Substitutions in a nanobody directed at the toxin RelE

A leucine two residues short of the C terminus lies between the CDR2 and CDR3 loops of the starting nanobody and touches both. It belongs to the target, the addiction module toxin RelE from the Microgenomates group. All structures and binding effects described here are model predictions, and experiments might show otherwise.

Target sequence: MRLTILGSARKQLKGLPKFKQIIVSQKIRALTTGKQISNVETLSGYRSVYRVRVGDYRIVYKRTIDEVCVVVIGHRKEAYKLLERLLG

Starting nanobody: QGQLVESGGGLVQPGGSLRLSCADAGSTLRFYHVGWYRQAPGKERELVARIKIFGKIDYADFVKGRFTISRDNAKSTLYLQMNSLKPEDTAMYYCAKEEVGGTPGDEIYWGQGTRVTVSA

Predicted structure:
């Protein structure tokens, strides 16, 4: 399964403390395994768009049959604001 | 980033139809907000239609059901179906990829444009 992390999400990831980068990166890689992932929610009104929780952080991604595209990574409060701008 | 190449413009009579295409050589269209803009002589470039990264479509008020934006992610191609064309629609039409990010003013990548002329 292909994994793409968009530029803004990559910047958000690199801005985390190193320990948090490792944990969040491990969760991102787990999204590509095709296995059931806990703490995943669909985003209402959007097909194939999901949010997964990792401690106080949120990962928003789009998943198709062949691809995972990570769009937002951030603290729960800030991730909500960024997501509103993307959703419009 | 890849180059955007518009095609499908031309001369058409009022009430006619055209279908614009925008090919993305980089095959990255699905990672952006994507849209069509137009610029008439002596006027500022203005949004015609946009598809945001998660699929919400915005149309300019002047479109009012006459134009339909769509994309084919497998071909990395953006389309604009233009029906019921009016002389006021005469302009250069540009394809755009807008970076998806949290920072306003993120970079926009433009094509070179395709000319649409609507006249009797």

Numbering runs sequentially along each chain and follows no antibody scheme. Every mutation is in the binder, and each candidate is made from and compared with the parent sequence, the best design up to that point.

R30Y replaces a CDR1 arginine that forms a salt bridge with target E67 but lies near the like charge of target R2. Against the parent sequence, the variant loses on predicted affinity. It cannot be placed reliably on the target. Losing the salt bridge may cost more than relieving the repulsion gains.

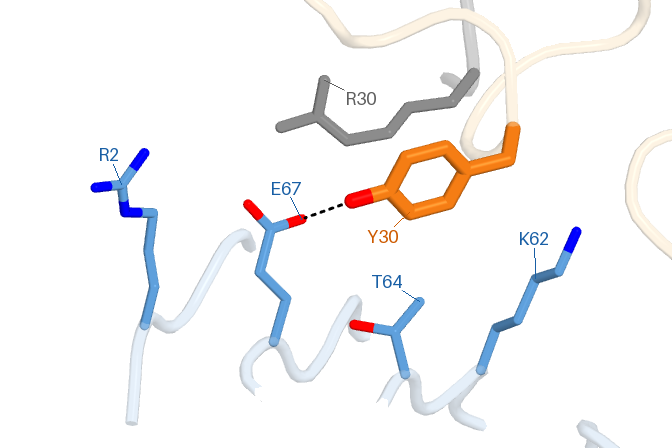
R30Y is shown with the old side chain in gray, the new one in orange, and target R2, K62, T64 and E67 in blue. These views use one predicted model apiece and draw its polar contacts as dashes; a bond that most other predictions lack is treated as absent in the text.

V100L lengthens a CDR3 residue that rests against target L86 and hydrogen-bonds through its backbone to target S8. The computed effect on binding is unfavorable. No dependable binding mode emerges, and leucine may fit this space less well than the compact valine.

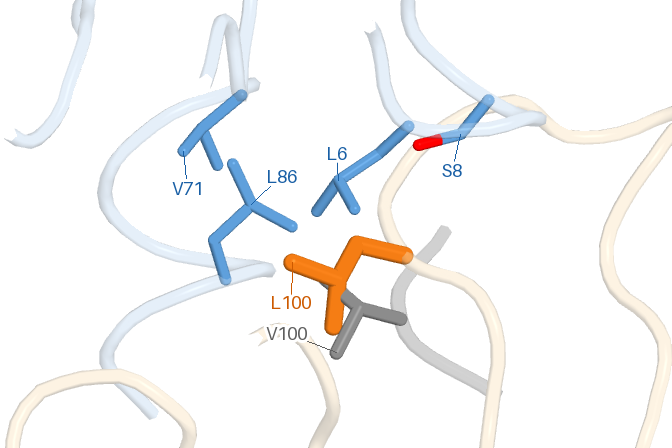
V100L is shown with target L6, S8, V71 and L86.

F54V removes a CDR2 ring nestled among target Y46, V49, V60, V71, L86 and L87. The modelled interface is likely worse than that of the parent sequence. Its geometry is uncertain, but valine is probably too small to span this broad hydrophobic patch.

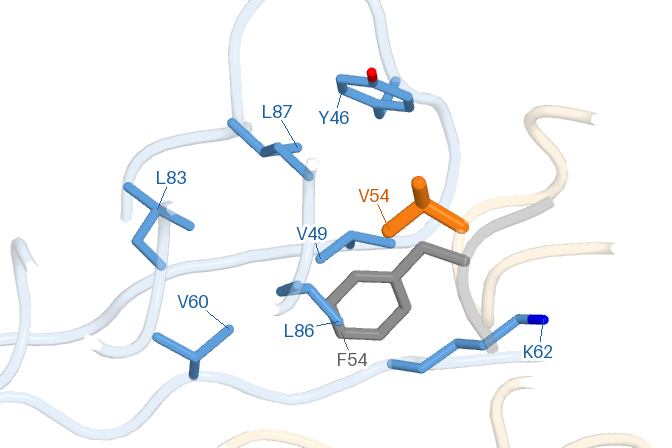
F54V is shown with target Y46, V49, V60, K62, L83, L86 and L87.

F31Y adds a hydroxyl to a CDR1 ring that lies against target T4, L6 and C69. The mutation is predicted to leave the nanobody far better able to bind, and it is carried forward. Tyrosine keeps the packing and adds a hydrogen bond to target E67, which gives up its salt bridge with binder R30. Elsewhere, binder H33 gains a hydrogen bond to the target R85 backbone, binder E99 a salt bridge with target K11, and the binder G101 backbone a hydrogen bond to target S8. A polar anchor at the edge of the packed ring may help seat the whole binder.

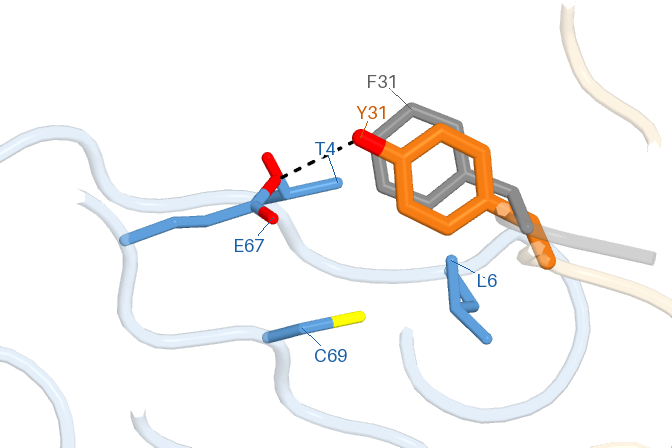
F31Y is shown with target T4, L6, E67 and C69.

G105Y puts a large ring on a CDR3 glycine whose backbone hydrogen-bonds to target K11. Relative to the parent sequence, a much looser binder is expected. The model settles on no clear arrangement, perhaps because the loop cannot accommodate such bulk here.

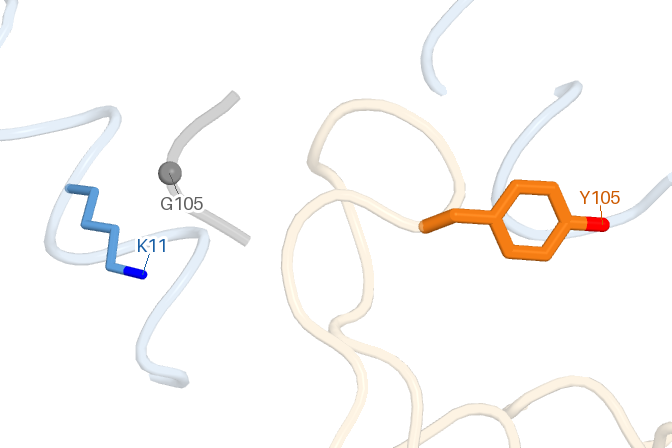
G105Y is laid onto the pose of the parent sequence, beside target K11.

G102A adds a methyl group to another CDR3 glycine, which makes a backbone hydrogen bond to target R85. The variant loses heavily on predicted affinity. Its placement is unresolved, but so large a penalty for so small a group suggests that the loop needs either very close clearance or backbone angles that favor glycine.

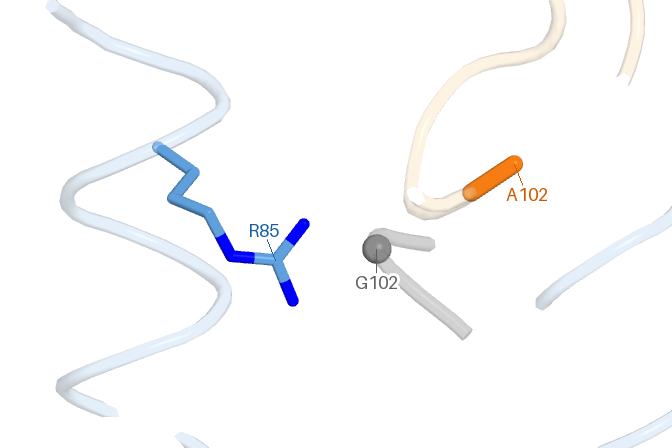
G102A is shown with target R85.

H33V replaces the CDR1 histidine that hydrogen-bonds to the backbone of target R85. The predicted effect on binding is strongly unfavorable. No trustworthy complex is available to inspect, although valine's inability to form that side-chain bond is a plausible cause.

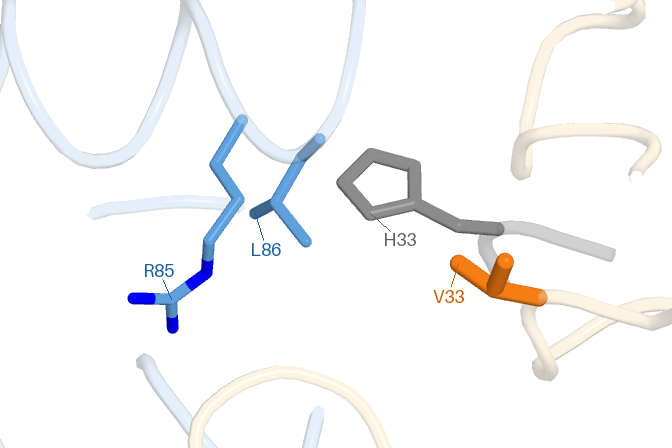
H33V is shown with target R85 and L86.

G105S places a small polar side chain on the glycine whose backbone bonds to target K11. The modelled interface is about as good as that of the parent sequence, which stays unchanged. Serine keeps the bond to K11, while binder V100 and G101 lose their backbone bonds to target S8. A small residue appears tolerable here, though the contacts do not explain why those losses cost so little.

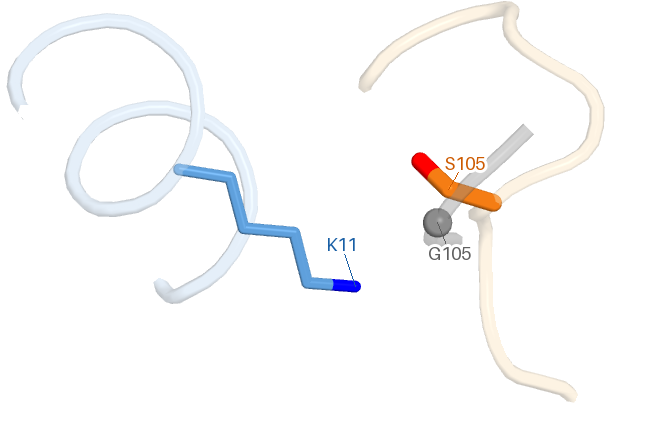
G105S is shown with target K11.

G101I introduces a branched hydrophobic side chain where the CDR3 backbone hydrogen-bonds to target S8. The nanobody is predicted to be far less able to bind. Its position on the target is poorly defined, and isoleucine may be too bulky to let the loop approach S8.

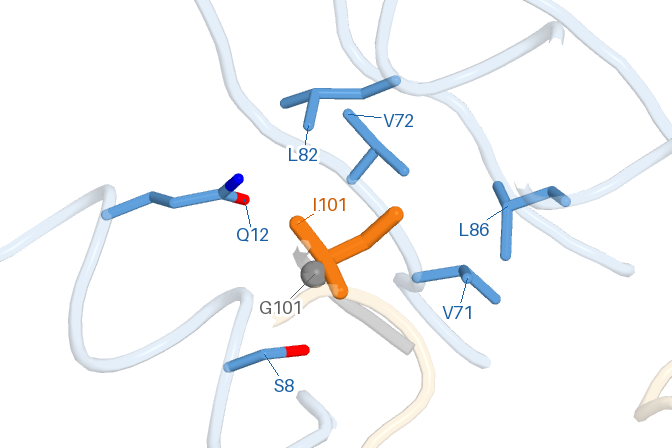
G101I is shown with target S8, Q12, V71, V72, L82 and L86.

G105L puts an aliphatic side chain at the CDR3 position whose backbone meets target K11. This is expected to make the nanobody a much looser binder. No reliable pose results. Taken with tyrosine and serine, leucine suggests that size is the main constraint at this position.

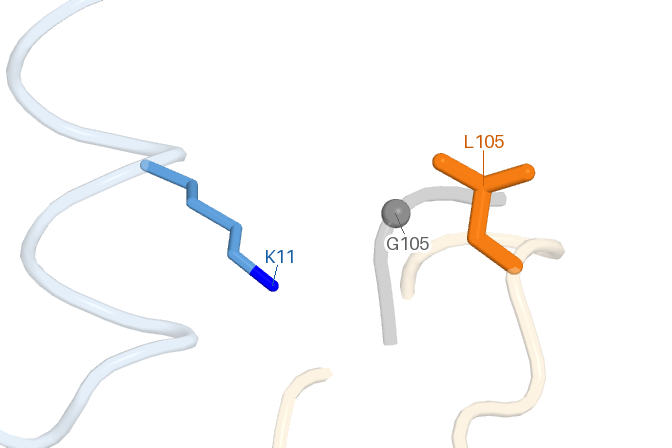
G105L is laid onto the pose of the parent sequence, beside target K11.

G102D brings a negative charge to the glycine that bonds through its backbone to target R85. Against the parent sequence, the variant loses by a wide margin on computed affinity. Aspartate could in principle pair with the arginine, but no convincing complex forms. As with alanine, the loss of glycine itself may be the problem.

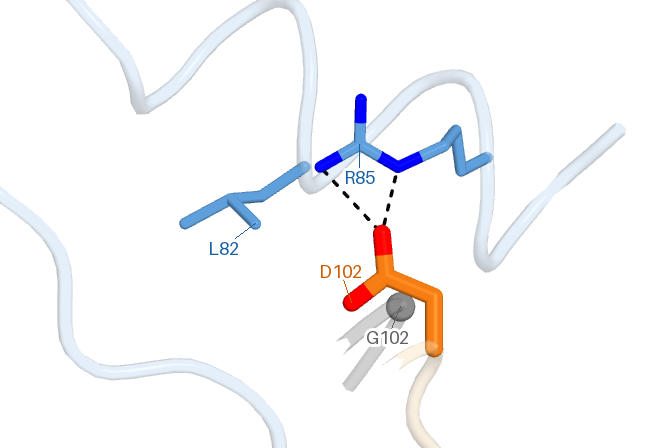
G102D is shown with target L82 and R85.

V100T exchanges a methyl for a hydroxyl on the valine that touches target L86 and bonds through its backbone to target S8. The computed effect on binding is strongly unfavorable. The new contacts cannot be assigned with confidence. Since threonine keeps roughly the shape of valine and leucine keeps its hydrophobicity, the position seems to need both properties.

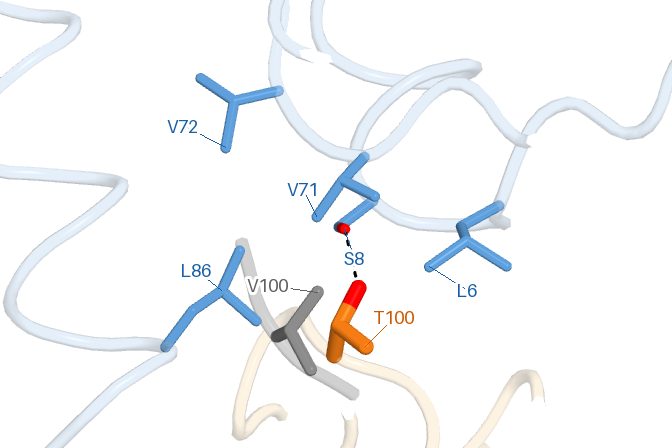
V100T is shown with target L6, S8, V71, V72 and L86.

K52F replaces a CDR2 lysine that only grazes the target's C-terminal stretch, E84 to G88. The modelled interface is likely better than that of the parent sequence, and the mutation is kept alongside F31Y. Phenylalanine lies against target L87 and G88, and binder H33 now contacts target L86. Binder I53 loses contact with target V71, as does binder F54 with target V60. A rigid nonpolar ring probably suits this leucine-rich end better than a flexible charged chain.

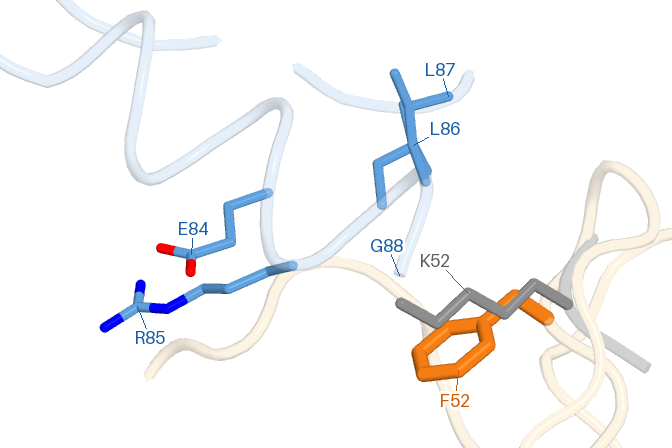
K52F is shown with target E84, R85, L86, L87 and G88.

G101A adds a methyl to the glycine whose backbone bonds to target S8. The mutation is predicted to leave the nanobody better able to bind, and it joins the parent sequence. Alanine keeps the same bond, so the contacts do not account for the gain. It may steady the loop or fill a small gap that cannot take isoleucine.

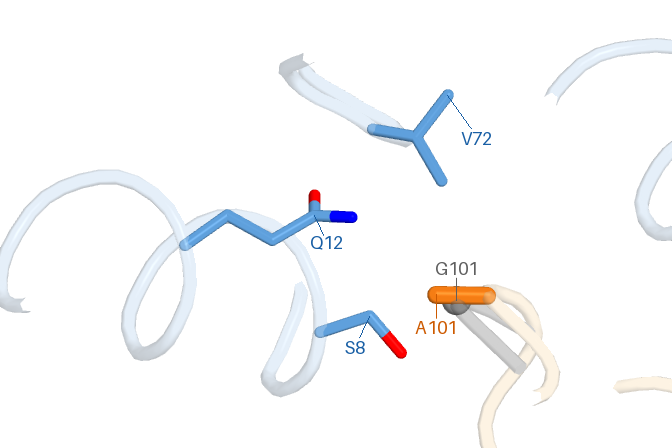
G101A is shown with target S8, Q12 and V72.

D106L substitutes a nonpolar residue for the CDR3 aspartate that hydrogen-bonds to target S8. Relative to the parent sequence, the predicted result is a much looser binder. Leucine loses that bond and merely brushes target R85. Binder I53 regains contact with target V71, but binder E99 parts from target G7, and binder V100 and G105 lose their backbone bonds to target S8 and K11, respectively. Aspartate probably helps hold the whole loop against this helix.

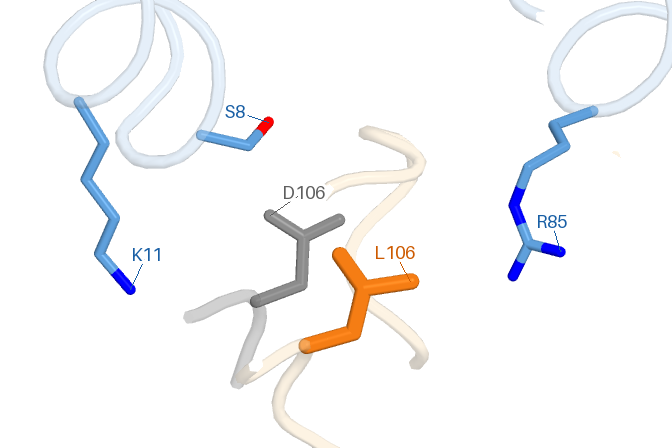
D106L is shown with target S8, K11 and R85.

G102S alters a glycine that, in the current parent sequence, makes only glancing contact with target R85. The variant loses heavily on predicted affinity. Serine forms a backbone hydrogen bond to R85, but binder H33 loses its own bond to that residue, and binder E99 loses both its packing with target G7 and its salt bridge with target K11. Together with alanine and aspartate, this suggests that even a small side chain here disturbs the seating of the loop.

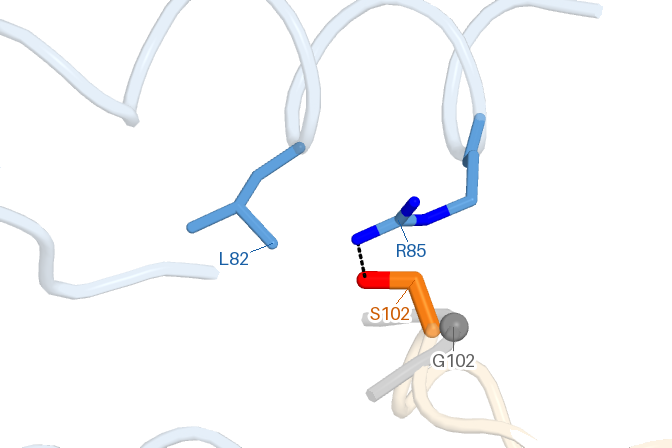
G102S is shown with target L82 and R85.

The best design overall is F31Y/K52F/G101A, which has a confidently modelled interface and is predicted to bind far better than the starting nanobody.

Final sequence: QGQLVESGGGLVQPGGSLRLSCADAGSTLRYYHVGWYRQAPGKERELVARIFIFGKIDYADFVKGRFTISRDNAKSTLYLQMNSLKPEDTAMYYCAKEEVAGTPGDEIYWGQGTRVTVSA

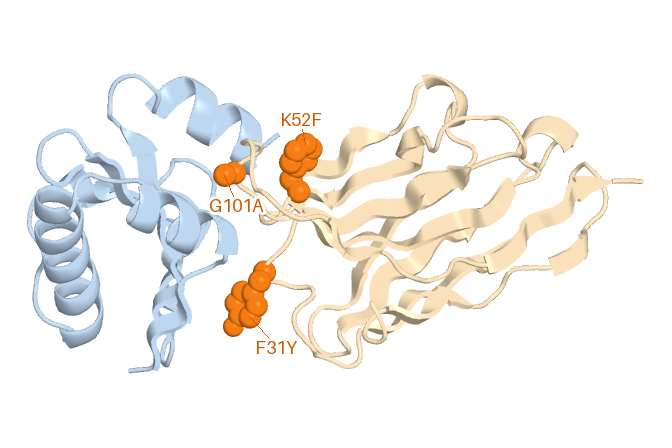
The final complex is shown with the target in pale blue, the binder in pale orange, and the side chains of F31Y/K52F/G101A as orange spheres.

The predictions favor aromatic residues on the target's nonpolar surfaces. Binder Y31 covers target T4, L6 and C69 while bonding to E67, binder F54 spans the patch around target Y46, V49, V71, L86 and L87, and binder F52 meets the C terminus. Polar side chains complement this packing: binder H33 and K56 bond to the target backbone at R85 and G88, binder E99 pairs with target K11, and binder D106 bonds to target S8. The roles of K56 and E99 rest on modelled contacts alone, since neither is mutated.

In the binder's CDR3, the predictions favor compact residues: valine at 100, alanine at 101, glycine at 102, and glycine or serine at 105. They disfavor a longer or more polar residue at 100, bulk at 101 or 105, every replacement tried at 102, a small side chain at 54, and nonpolar substitutes for the hydrogen-bonding residues at 33 and 106.